# Side-chain replacements in a minibinder against 5-hydroxyisourate hydrolase

Target, 5-hydroxyisourate hydrolase: MGRLTTHVLDTANGCPAAGMQLRLYRHAEALELLISTETNADGRVDQLLLSDDTFVAGRYQLHFDVAAYFRARGHALAEPAFLDVVTLAFGLADEPHYHVPLLVSPWSYSTYRGS

Starting minibinder: SAEILRRLVSGFDRLFDRLGDAMARGAPASVRRRLLARFERQLRRAERELARDPGDAELATVVRELRKFVRDLRVAVERREEIDAQ

The predicted pose of the binder on its target:
């Protein structure tokens, strides 16, 4: 039993990162795509990335399409962009809720394990 | 301890959510600054907990991560203020 959620804030524009594409992968021998979705107007996702029914302890990756997001907002980024796809590799064990907040700009990002 | 760590992180989670909600509403700079100050206070609380148990490697790691997070947040708030001033 467990849940995985995320929340993305755009620090370059001072707003939630609405409409950012992201993917969750199970990381075993290779990456297995579990879900491909996008953030809503609040910078969250409408469906849980993992719910109590789908939660399996293990290794995972979240891939956030940061460069595409900022280009869609009109930012002129280098080619290739410095932050292109922000990739977080993490482990899920026996906590009831794992939360992944992401603070992101074209130059940097920060995260921590929320709950 | 694990309970202390969970409480510290939960506090950060709530502040992050409040910042996101304030940003979505277009809240004024004074609100964003007040939230930043609360993040800074929460970080100082985490640092005090680590000082009470400096051998707690997990807590030490979390404090370092939160320190980086708060620094990045301060930069973001300051850059937003620069944009707003133009």
């Amino acid at each position: 039993m467990g849940r995985l959620t995320t929340h993305v804030l755009d620090t370059a524009n001072g707003c939630p990162a609405a409409g950012m594409q992201l993917r969750l992968y199970r990381h075993a021998e290779a990456l297995e795509l579990l879900i491909s979705t996008e953030t809503n107007a609040d910078g969250r996702v409408d469906q849980l990335l993992l719910s109590d029914d789908t939660f399996v302890a293990g290794r995972y990756q979240l891939h956030f399409d940061v460069a595409a997001y900022f280009r869609a907002r009109g930012h002129a980024l280098a080619e290739p962009a410095f932050l292109d796809v922000v990739t977080l590799a993490f482990g899920l064990a026996d906590e009831p809720h794992y939360h992944v907040p992401l603070l992101v700009s074209p130059w940097s990002y920060s995260t921590y394990r929320g709950s | 301890s694990a309970e202390i760590l969970r409480r510290l992180v939960s506090g950060f989670d709530r502040l992050f959510d409040r910042l996101g909600d304030a940003m979505a509403r277009g809240a004024p700079a004074s609100v964003r600054r007040r939230l930043l100050a609360r993040f800074e206070r929460q970080l100082r609380r985490a640092e005090r907990e680590l000082a009470r148990d400096p051998g707690d490697a997990e807590l030490a790691t979390v404090v370092r991560e939160l320190r980086k997070f708060v620094r990045d947040l301060r930069v973001a708030v300051e850059r937003r203020e620069e944009i707003d001033a133009q």

All structures and binding outcomes described here were computed, not measured.

## Step 1: L19R

L19, in the binder's first helix, lay against target L9. With arginine in its place, predicted affinity was far lower, and the starting design remained the running best. No reliable complex emerged, probably because a charged group was a poor partner for the nonpolar target leucine.

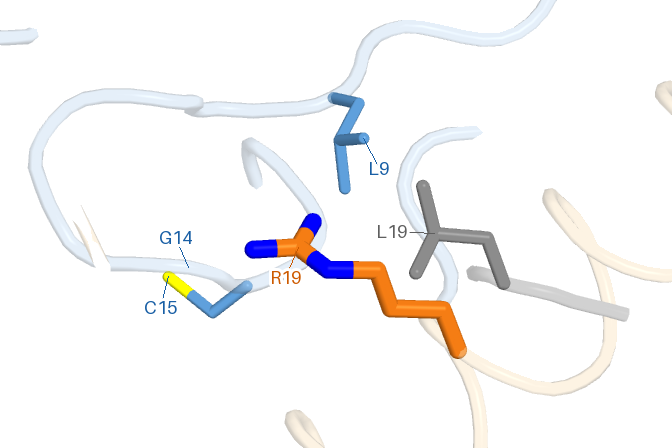
L19R beside target L9, G14 and C15, with the old side chain in gray, the new one in orange and target residues in blue. Here and below, any dashes link polar atoms that lie close in one sampled model; the text follows the consensus of the predictions, so the two can differ.

## Step 2: G55D/D72I

Binder G55 sat in a loop without lasting target contact, while D72, in the third helix, touched and hydrogen-bonded to target S110. The calculation disfavored the pair, which was dropped. I72 met target T11 and L103 instead, and binder D13 lost a hydrogen bond to target S115. The new packing may not have repaid the lost polar interactions, although G55D could also have contributed.

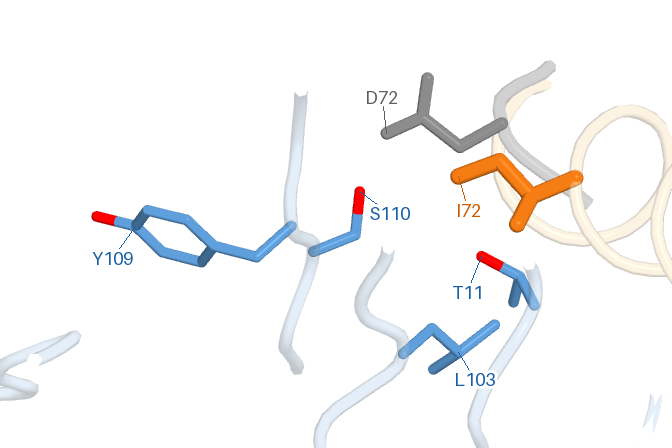
D72I with target T11, L103, Y109 and S110.

## Step 3: L19Y/A76G

Binder L19 rested on target L9, and A76, in the third helix, on target T11. Predicted affinity was about the same, and neither replacement was kept. Y19 still covered target L9, whereas G76 only grazed target T11. Binder F69 reached target T111, and binder D17 lost its hydrogen bond to target H7. Position 19 appeared to accept a large uncharged ring, suggesting that arginine's problem had been charge more than size.

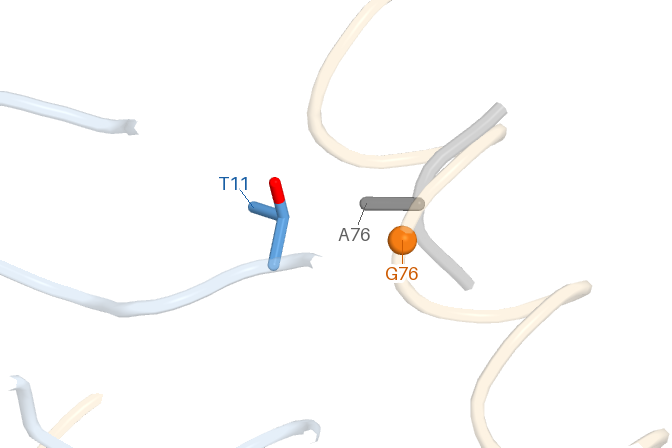
A76G with target T11.

## Step 4: G20S/R80Y

G20, in the binder's first helix, lightly touched target H7, L9 and P16; R80, in the third, lay against target N13 and hydrogen-bonded to its backbone. The calculation showed no real preference, so the running best stood. S20 bonded to target H7 and touched target L9, while Y80 lay along target T11 to G14, hydrogen-bonding to that backbone. Binder D21 lost its salt bridge to target R44, which may have offset these additions.

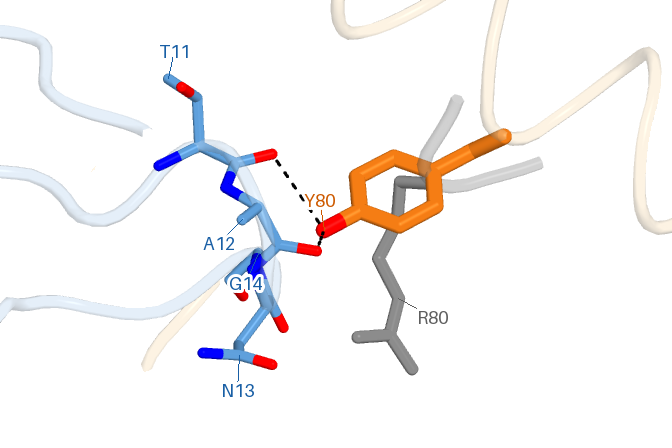
R80Y with target T11, A12, N13 and G14.

## Step 5: D13Q/F16T

In the binder's first helix, D13 hydrogen-bonded to target Y112 and S115 and lay against G114 and S115, while F16 covered target H7, L9 and P101. This pair was strongly disfavored and discarded. The variant could not be placed on the target with confidence. Threonine probably left the ring's space unfilled, and the longer, neutral glutamine may have disturbed the hydrogen bonds, but the two effects were not separated.

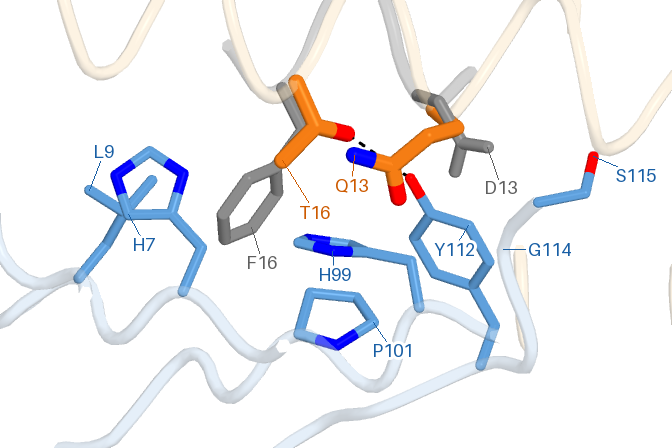
D13Q/F16T with target H7, L9, H99, P101, Y112, G114 and S115.

## Step 6: V9S

Binder V9, in the first helix, touched target G114. Serine left predicted affinity essentially unchanged and was not adopted. S9 formed a hydrogen bond to target S115 as binder D13 lost one to the same residue, so one polar contact may simply have substituted for another.

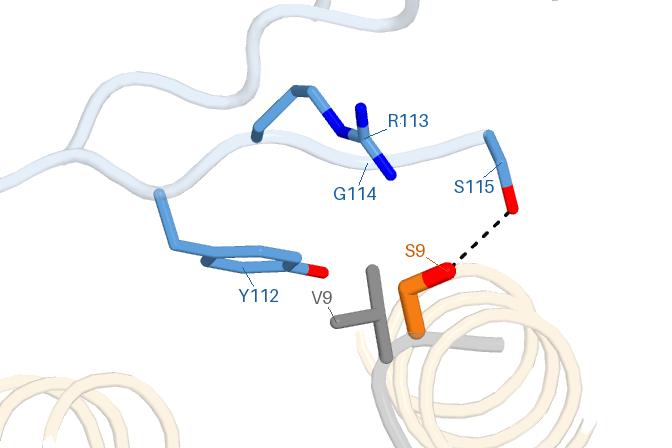
V9S with target Y112, R113, G114 and S115.

## Step 7: G20A/A76G/R80Q

Binder G20 skimmed target H7, L9 and P16, A76 sat against target T11, and R80 engaged target N13 through packing and a bond to its backbone. Predicted affinity was lower, and the combination was set aside. A20 met target L9, G76 kept only faint contact, and Q80 touched target G14 and bonded to its backbone. Binder F69 also reached target P101 and T111. These contacts did not clearly explain the decline or single out a replacement.

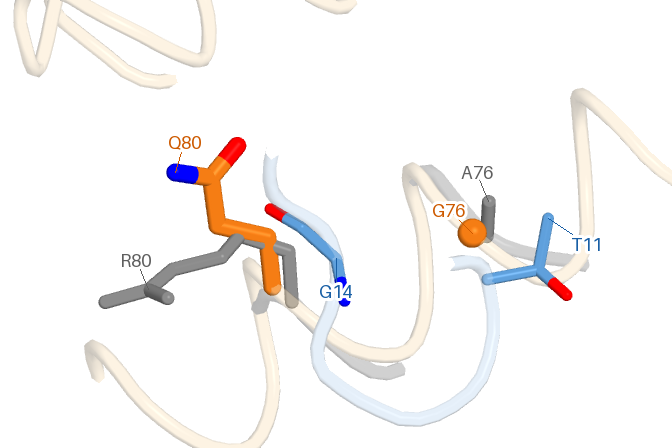
R80Q and A76G with target T11 and G14, the old binder superimposed on the new pose.

## Step 8: F16M/M23V

Binder F16 lay over target H7, L9 and P101, and M23, two turns along the helix, over target G14 and C15. The calculation heavily disfavored the variant, leaving the running best in place. No dependable binding geometry was found. Both new residues were nonpolar, so shape probably mattered: methionine lacks the flat ring of phenylalanine, and valine lacks the reach of methionine.

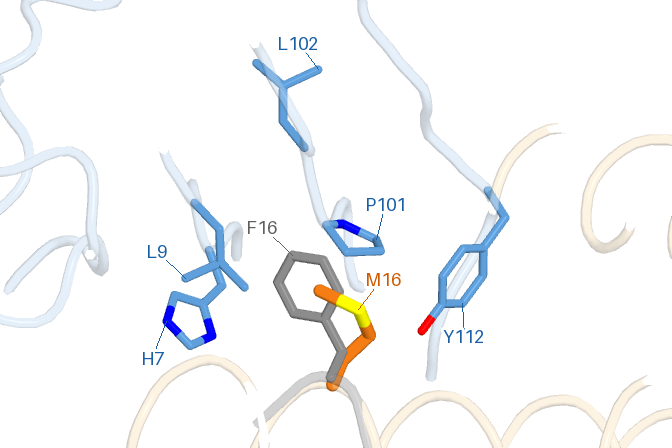
F16M with target H7, L9, P101, L102 and Y112, the variant superimposed on the earlier design's pose.

## Step 9: D17Y/F69Y

D17, in the binder's first helix, hydrogen-bonded to target H7 and formed a salt bridge with target R44. F69, in the third, nestled against target L103, S110 and Y112. Predicted affinity fell sharply, and both replacements were dropped. The modelled complex was too uncertain to show contacts. Losing the charge opposite R44, or burying a hydroxyl at position 69, could each have been responsible.

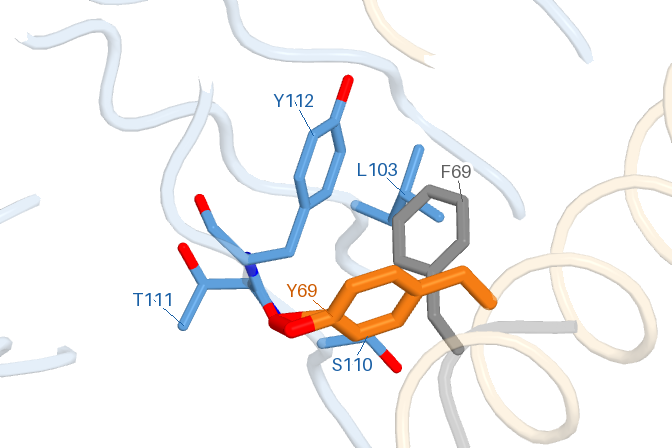
F69Y with target L103, S110, T111 and Y112.

## Step 10: F16K/D17I

Binder F16 contacted target H7, L9 and P101, and its neighbor D17 paired with target H7 and R44. Much lower predicted affinity ruled this variant out. It had no well-defined position on the target, plausibly because it put a charge on a largely nonpolar patch while removing the acid that faced an arginine.

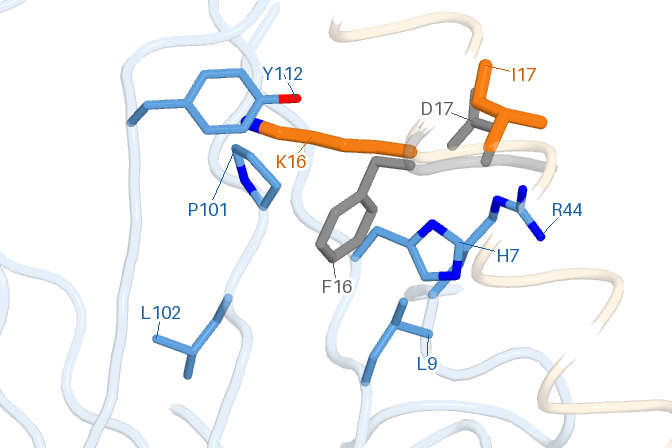
F16K/D17I with target H7, L9, R44, P101, L102 and Y112, the variant overlaid on the earlier design's pose.

## Step 11: K68R

K68, in the binder's third helix, donated a hydrogen bond to the backbone of target Y109. The calculation was largely indifferent to arginine, and lysine stayed. R68 only brushed target Y109 and S110, suggesting that the original bond contributed little in this design.

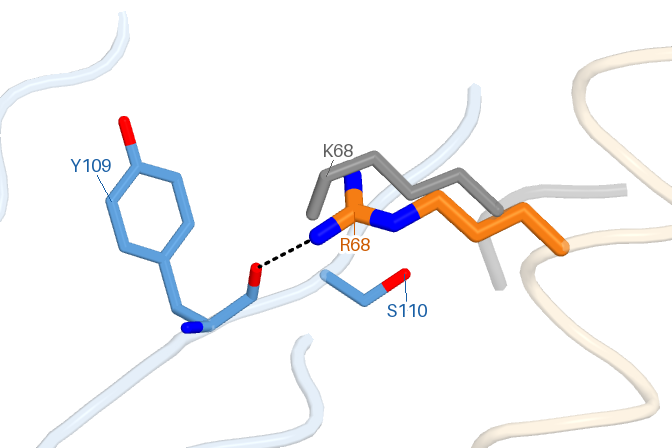
K68R with target Y109 and S110.

## Step 12: R79L

Binder R79, in the third helix, made only glancing contact with target W107. Leucine was favored by the calculation, and this variant became the running best. L79 had no persistent target contact in this model, so the contacts did not explain the gain. A nonpolar residue may have suited the surroundings of the tryptophan better than a charged one.

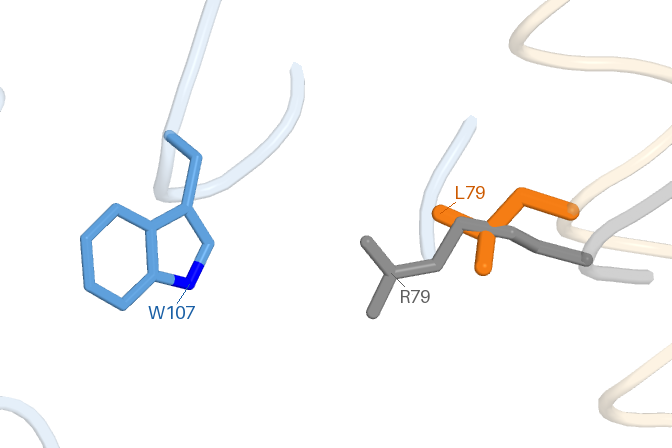
R79L with target W107.

## Step 13: E65Q/R80Q

In the third helix of the running best, E65 had no stable target contact, while R80 touched target N13 and now bonded to the backbone of target A12. Predicted affinity was higher, and both replacements were carried forward. Q65 just grazed target T111 and Y112, as Q80 did target G14.

Elsewhere, binder R32 gained a hydrogen bond to the backbone of target G14, and binder K68 bonded to target S110 and the Y109 backbone. Binder D17 lost its bond to target H7, and binder D72 and L73 no longer packed against target S110 and L103, respectively. The benefit may have come from this resettling of the interface, and could not be assigned to either replacement.

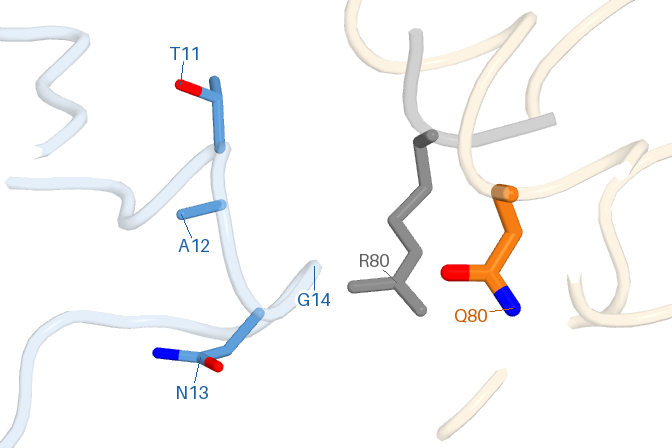
R80Q with target T11, A12, N13 and G14.

## Step 14: F12M/G20A

In the first helix, binder F12 leaned on target Y112 and hydrogen-bonded to it through its own backbone; G20 scarcely reached target H7, L9 and P16. The calculation favored the pair, which joined the running best. M12 preserved both interactions with Y112, and A20 settled against target L9. Binder K68 now bonded to target S110 through its backbone instead of its side chain, and binder L66 left target Y112. The alanine methyl may have filled a small gap and steadied the helix, although its effect was not isolated.

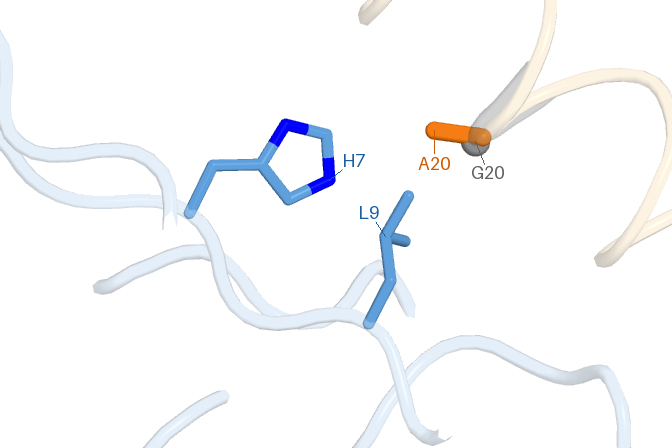
G20A with target H7 and L9.

## Step 15: D17E/A76G/I83K

Binder D17 retained its salt bridge to target R44, A76 touched target T11, and I83, late in the third helix, had no consistent partner. Predicted affinity rose, and all three replacements were kept. E17 held the salt bridge and restored the hydrogen bond to target H7, perhaps through its longer reach. K83 bonded to the backbone of target N13, G76 nearly lost contact with target T11, and binder F69 gained target T111. The share of each replacement was unresolved.

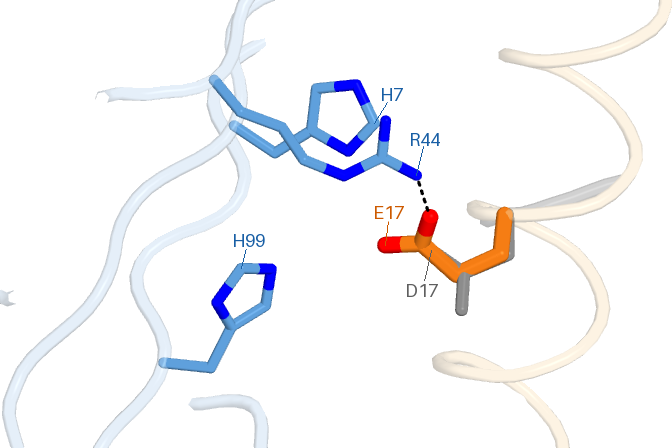
D17E with target H7, R44 and H99.

## Step 16: V9W/F16Q/A20K

Along the binder's first helix, V9 touched target G114, F16 covered target H7, L9 and P101, and A20 adjoined target L9. The set was strongly disfavored by the calculation and was not retained. No trustworthy complex was obtained. Polar glutamine probably replaced the ring poorly, and tryptophan and lysine may have crowded sites that had held small residues.

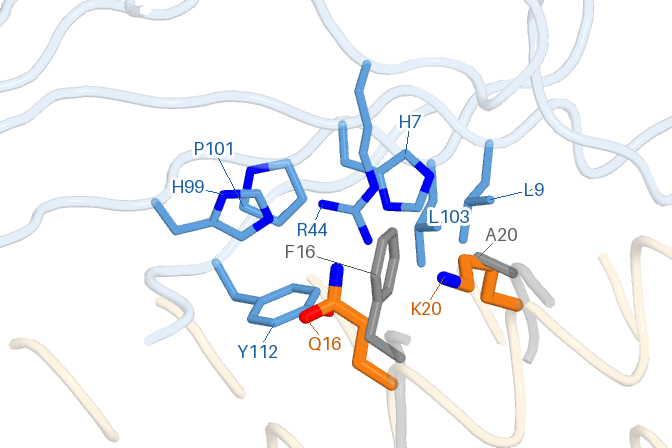
F16Q/A20K with target H7, L9, R44, H99, P101, L103 and Y112.

## Final design and predicted preferences of the target

The best design overall came from step 15 and carried F12M/D17E/G20A/E65Q/A76G/R79L/R80Q/I83K. Its predicted affinity was far higher than that of the start, and its interface was modelled with confidence. In this complex, binder L79 rested on target A12 and W107, and binder V75 also met W107.

Final sequence: SAEILRRLVSGMDRLFERLADAMARGAPASVRRRLLARFERQLRRAERELARDPGDAELATVVRQLRKFVRDLRVGVELQEEKDAQ

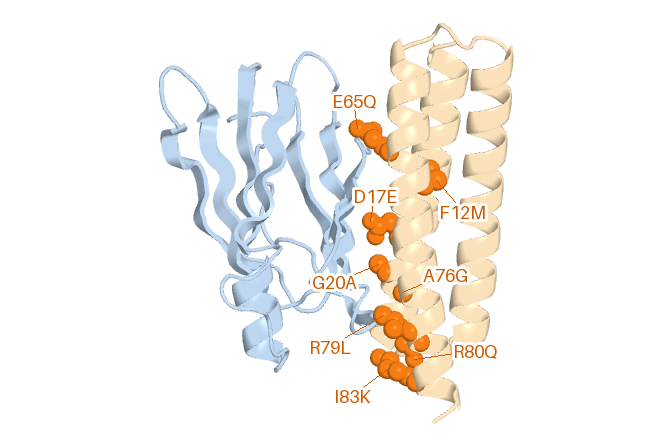
The whole final complex, with the target in pale blue, the binder in pale orange and side chains that differ from the start as orange spheres.

On the binder's first helix, the predictions favored a nonpolar face around target L9: phenylalanine at 16, leucine or possibly tyrosine at 19, a small residue such as alanine at 20, and methionine at 23. Acids flanked this face, with D13 bonding to target Y112 and S115, and E17 spanning target H7 and R44. Either methionine or phenylalanine at 12 could cover target Y112.

On the third helix, the favored design placed F69 over target L103 and S110 to Y112, and polar K68 and D72 along target S108 to S110. It had leucine rather than arginine at 79, near target W107, and a hydrogen-bond donor at 83 for the backbone of target N13.

The predictions argued against arginine at binder position 19. Every variant lacking F16 also fared far worse, and those with isoleucine or tyrosine in place of an acid at 17 or 72 were disfavored, although all carried other replacements. Added hydrogen bonds alone did not ensure higher predicted affinity. Context mattered as well: G20A, A76G and R80Q were disfavored together in the starting design, yet all appeared in the final one.